Mutational analysis of a minibinder against a bacterial DUF2835 protein

A tryptophan, the only one in the target sequence, sits on a β-strand at the heart of the site considered here. It belongs to a bacterial DUF2835 domain-containing protein, the target of an 82-residue minibinder. All structures and outcomes below come from computational prediction, and none has been measured in the laboratory.

Target sequence: MELYFKLTLSYQDFLPYYQGLADKVEVRESQGRILWINGRHFRRFLTENGIHGQFKLVLDDKGQFVSLERL

Starting binder: MKILRRRPVKSKYIDYTFRVDEDGDIVAFDEGGRLIMLADDDVYVFENTEELDALSEEERREFIREIIREYEEFKREWERRR

In silico complex, binder last:
Amino acid sequence: MELYFKLTLSYQDFLPYYQGLADKVEVRESQGRILWINGRHFRRFLTENGIHGQFKLVLDDKGQFVSLERL
Amino acid sequence: MKILRRRPVKSKYIDYTFRVDEDGDIVAFDEGGRLIMLADDDVYVFENTEELDALSEEERREFIREIIREYEEFKREWERRR
């Protein structure tokens, strides 16, 4: 299952996930589904300007996480 | 697909039932039998968004936190039996 979404979080908005105070990032993907994604998968995309971009999330047939890529 | 156990949950917003199948996969359905949630430890996918979109943003987040908490409880209880 391939899911596409746009995410814009400032550095300040992302800090709680980095500090362990928050767990899941909420996004709405291109077909209208709501996703709650563990924030750890976004850490490698963090810059001084936060997290910005379009992303592809891949899940297997059982809904398990396979990959997260910035497009 | 063989369903091994069900757990109905009465929610403040949307009633649902967890089902665990023979592969150990847990999913949630609304009262109409529509899929609401696929779950993994890293990602929750919420389907059938018409009911969720009828809620305010705060109500939706409250419901999602509730169903995730209930899912984690159900999963722990199921895993203890196995």

In the starting model, binder strand 5 pairs with the strand bearing target W36: binder D42, just before the strand, Y44 and F46 form backbone hydrogen bonds with target N38, W36 and I34, respectively. Binder helix 2 lies against W36, and salt bridges flank the paired strands. Each round mutates the parent sequence, meaning the best design so far, and is judged against it.

Round 1. V43L, in binder strand 5, leaves the ranking essentially unchanged. The valine rests against a hydrophobic patch formed by target I37, L59 and F65, and leucine keeps L59 and F65 while losing I37. The patch appears to accept a larger aliphatic side chain without rewarding it, and valine stays.

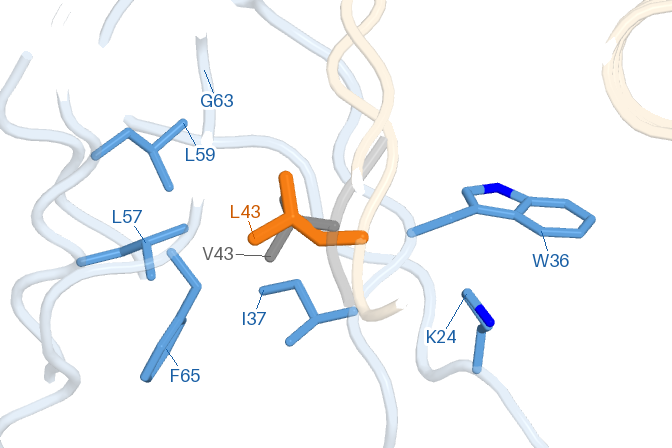
V43L, with the old side chain in gray, the new one in orange and target residues, including I37, L59 and F65, in blue. Throughout, dashed lines are the polar contacts of just the one model drawn; some don't hold up in repeat predictions, and the text doesn't count them.

Round 2. Y44L, at the next strand position, ranks worse and is discarded. Like tyrosine, leucine contacts target K24 and keeps the backbone bond to W36. It also lies against W36, while binder R65 loses its contact there. This exchange does not clearly explain the decline, though a flat ring may fit better than a branched chain.

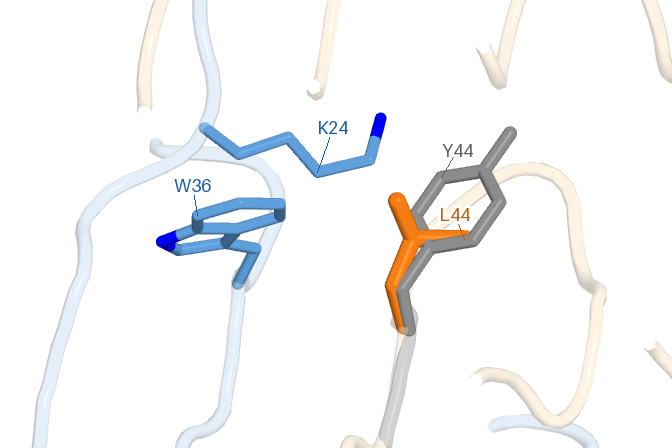
Y44L beside target K24 and W36.

Round 3. I64L+E79R, both in binder helix 2, ranks level with the parent sequence, and neither mutation is kept. Position 64 shifts its contact from target W36 to I34, whereas position 79 has no lasting contact with either charge. Elsewhere, binder D25 gains a salt bridge to target K62 and binder R65 leaves W36, so gains and losses may balance.

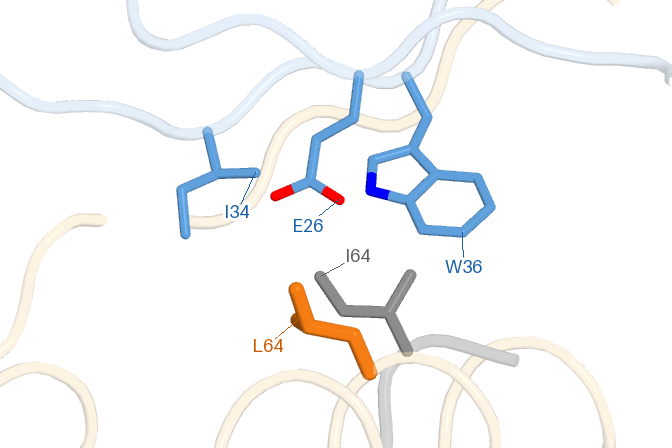
I64L with target E26, I34 and W36.

Round 4. Y44F makes no appreciable difference to the ranking, so tyrosine remains. Phenylalanine preserves the contact with target K24 and the backbone bond to W36, and binder N48 gains a hydrogen bond to the backbone of target Q31. Read alongside Y44L, this suggests that the ring matters and its hydroxyl is dispensable.

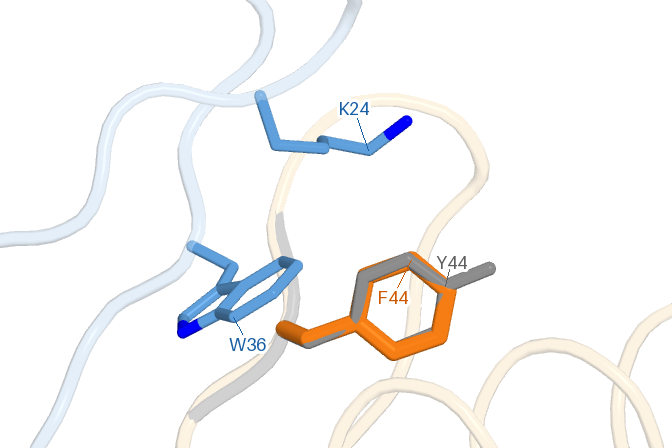
Y44F beside target K24 and W36.

Round 5. With R61S in helix 2, the design ranks about the same and is not adopted. The arginine only grazes target E26 and W36, and serine makes no persistent contact, so there seems little to lose. The links from binder D25 to target K62 and from binder N48 to target Q31 reappear without evident benefit.

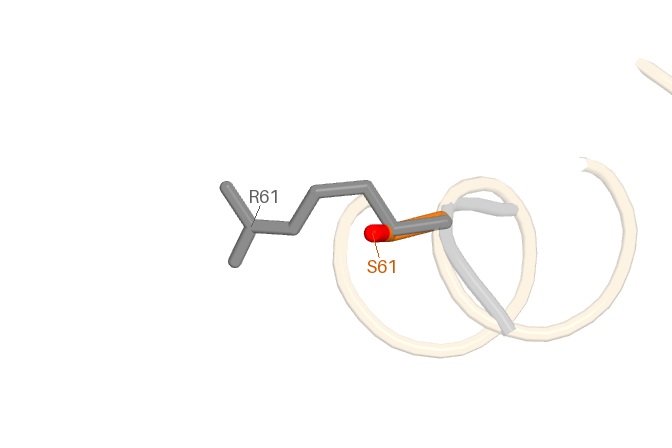
R61S, with the old binder laid onto the new pose and no target residue near enough to draw.

Round 6. D53N, in binder helix 1, also ties with the parent sequence, which stands. Replacing the carboxylate with a neutral amide removes a salt bridge to target R28. Binder R65 also leaves target W36, while the D25 and N48 links form again. The lost bridge is therefore either of modest value or compensated elsewhere.

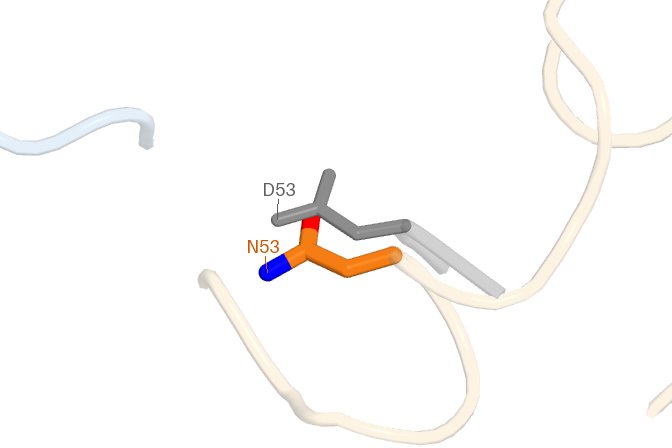
D53N, with the old binder superposed on the new pose and no target residue in range.

Round 7. F46R+T49N ranks far worse and is rejected. In the parent sequence, F46 of strand 5 lies against target I34 and W36, while T49 in the following loop brushes target R28, G32 and I34. The mutant cannot be placed reliably on the target, so its contacts are unknown. Putting a charge on a hydrophobic surface is a plausible cause, but this round does not separate the mutations.

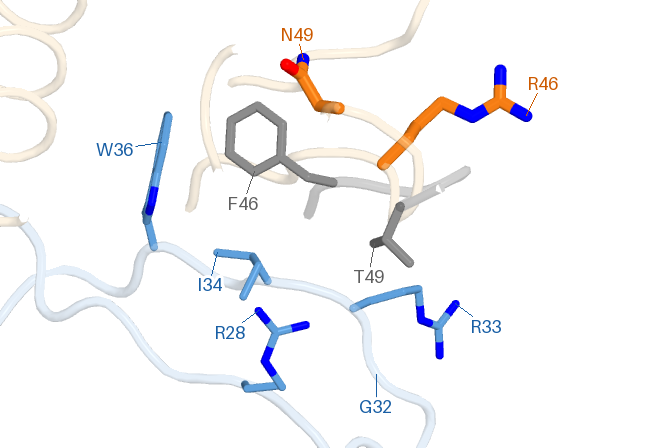
F46R+T49N with target R28, G32, R33, I34 and W36.

Round 8. R19E+V27E, in binder strands 2 and 3, ranks better and becomes the parent sequence. Neither position has a stable target contact before or after. Elsewhere, binder D25 and E57 form salt bridges with target K62 and R28, the N48 bond appears, and binder R65 leaves W36. Added negative charge may suit a site rich in lysine and arginine, although neither mutation can be credited alone.

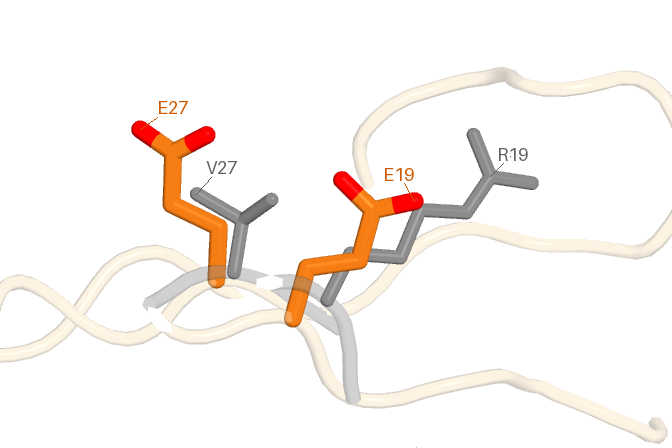
R19E+V27E, with no target residue close enough to be shown.

Round 9. R81E, near the binder's C-terminus, has no real effect on rank and is not carried forward. Neither arginine nor glutamate engages the target from here. Binder I64 settles against target I34, with no apparent advantage.

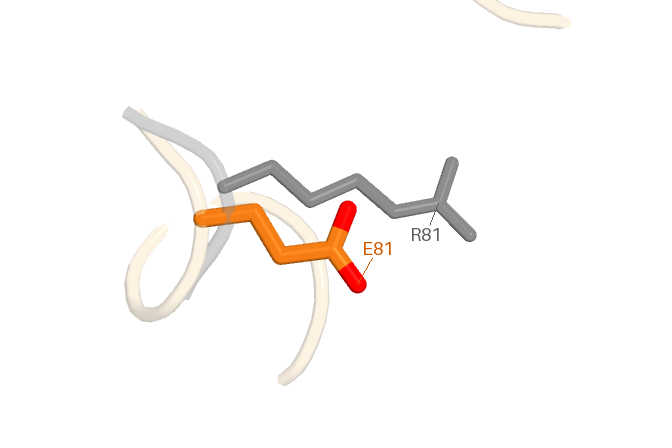
R81E, with no target residue within drawing distance.

Round 10. The helix 2 mutation I64M ranks worse, and isoleucine is retained. In the current parent sequence, I64 only skims target I34 and W36. Methionine makes fuller contact with both, but the bridge from binder E57 to target R28 disappears. That loss, or the cost of ordering a flexible side chain, may outweigh the closer packing.

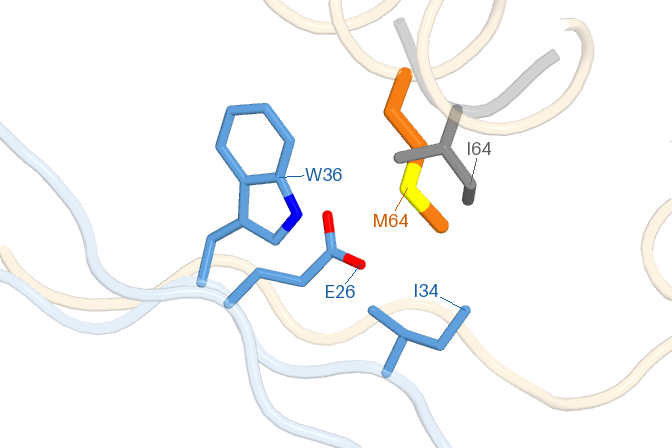
I64M with target E26, I34 and W36.

Round 11. Y44V gives a design that ranks far worse and is dropped. Tyrosine now lies against both target K24 and W36. Valine keeps K24 and the backbone bond but gives up the packing against W36, and the E57 bridge is again lost. Although valine generally favors β-strands, it seems a poor substitute for the ring, as leucine does.

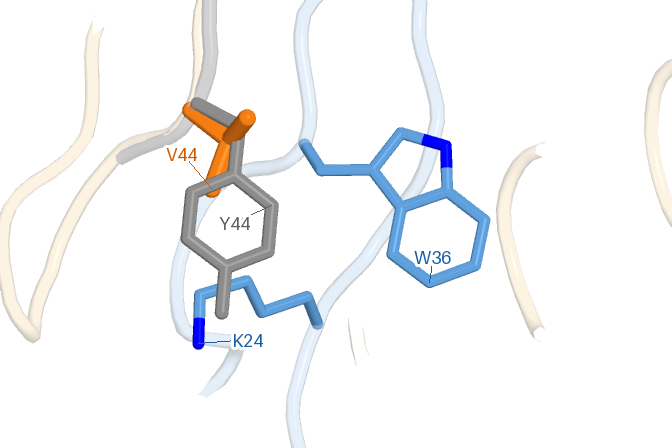
Y44V beside target K24 and W36.

Round 12. F46E ranks far worse, leaving the parent sequence in place. Phenylalanine covers target I34 and W36 and bonds to the I34 backbone, whereas the glutamate variant yields no dependable model of the complex. Designs with either charge at position 46 have now fared alike, which suggests a need for a hydrophobic side chain.

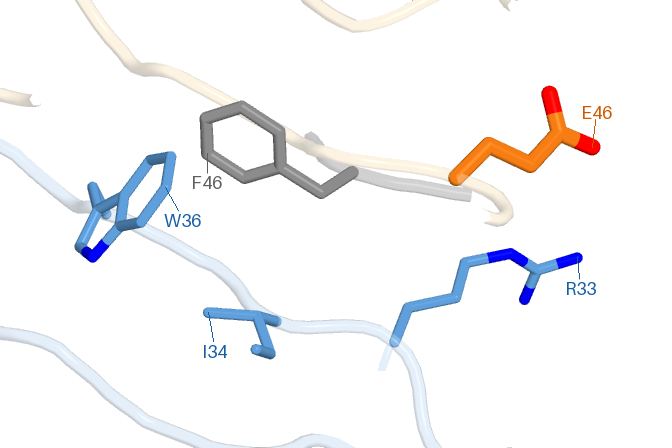
F46E with target R33, I34 and W36.

Round 13. With V43K, the design ranks far worse and is set aside. Lysine still reaches target I37 and L59 and adds a hydrogen bond to the G63 backbone, but it loses F65, and the E57 bridge goes too. Since leucine is tolerated here, the likely difficulty is a charge within the hydrophobic patch.

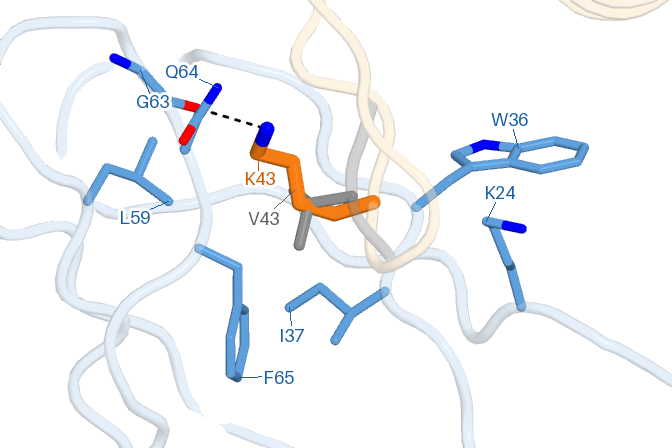
V43K among target residues including I37, L59, G63 and F65.

Round 14. A39G, in the loop before strand 5, ranks better and joins the parent sequence. Alanine has no sustained target contact, while glycine lightly touches target K62 and G63. Binder V45 and E47 gain packing against target R33, and binder T49 a hydrogen bond to R28. In exchange, binder D40 and N48 lose their bonds to the target backbone, and Y44 its packing against W36. Glycine's backbone freedom may let the loop and strand reseat.

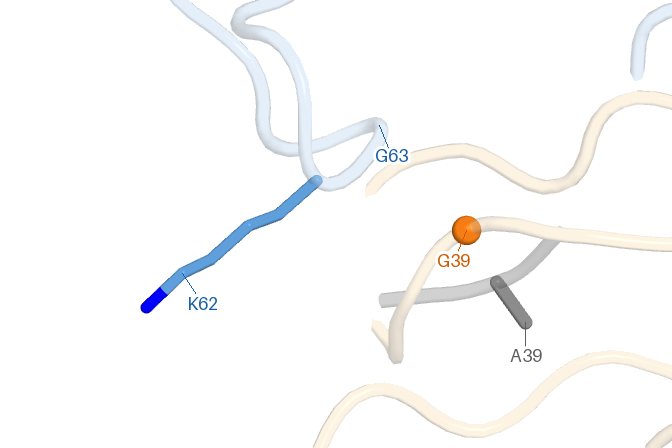
A39G next to target K62 and G63.

Round 15. Y44W+R60N ranks far worse and is not retained. Tryptophan at binder position 44 keeps the backbone bond but trades contact with target K24 for W36. In helix 2, asparagine forfeits the salt bridge from R60 to target E26 and merely brushes I34. Binder V45 and T49 also lose target contacts, while L38 and N48 gain others. The bulkier ring, the missing bridge or both could be responsible.

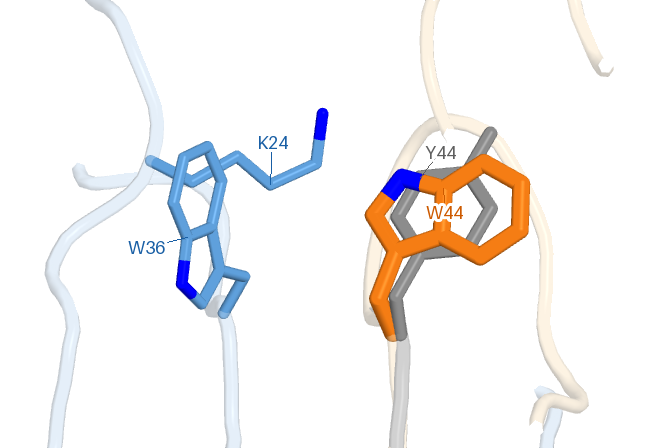
Y44W beside target K24 and W36.

Round 16. R81E, now made in a parent sequence containing G39, ranks better and is kept. Position 81 still has no regular contact with the target. Binder D41 moves a backbone hydrogen bond from target K24 to N38 and forms a salt bridge with K24, though it also nears the like-charged D23, and binder V43 loses F65. These distant shifts offer no clear explanation. Long-range electrostatics may contribute, and the contrast with round 9 suggests that the effect depends on the surrounding sequence.

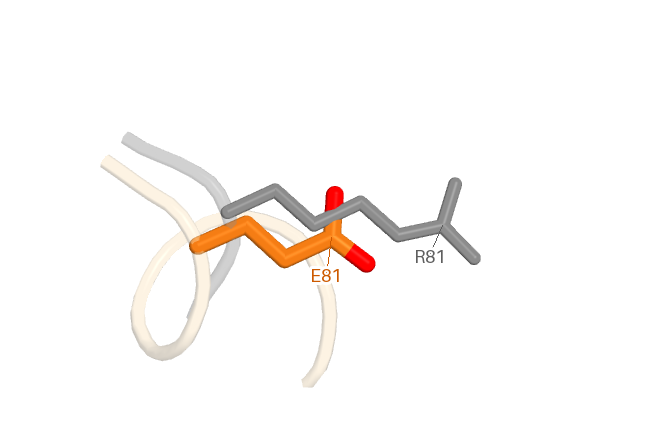
R81E, with no target residue near enough to appear.

The best design overall carries R19E+V27E+A39G+R81E. It ranks far better than the starting binder, and its interface is predicted with confidence.

Final binder: MKILRRRPVKSKYIDYTFEVDEDGDIEAFDEGGRLIMLGDDDVYVFENTEELDALSEEERREFIREIIREYEEFKREWERER

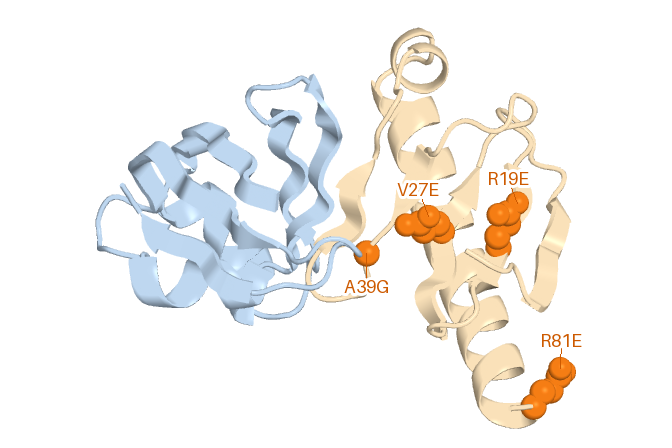
The whole final complex, with the target in pale blue, the binder in pale orange and side chains that differ from the start as orange spheres.

The predictions favor a binder that pairs a strand with target residues I34 to N38 and covers the hydrophobic surface on both faces. Binder position 43 suits an aliphatic side chain, valine or leucine, directed toward target L59. Position 44 does best with tyrosine or phenylalanine beside target K24, and position 46 with phenylalanine over I34 and W36. Helix 2 completes the cover of W36 through R61, I64, R65 and I68, with leucine apparently tolerated at position 64.

Around this core, the models favor complementary charge. In the final complex, binder D21 and D25 pair with target K62, D41 with K24 and R40, D42 with R40, E47 with R33, and D53 with R28, although the last can be neutralized in the starting binder at no evident cost. Binder R60 and R61 meet the acidic target E26. All the retained mutations lie outside the core, adding negative charge away from direct contact or placing glycine in the loop before the pairing strand.

The changes to avoid, on these predictions, are a charge at binder position 43 or 46, an aliphatic residue at 44, methionine at 64, and tryptophan at 44 combined with loss of the arginine at 60.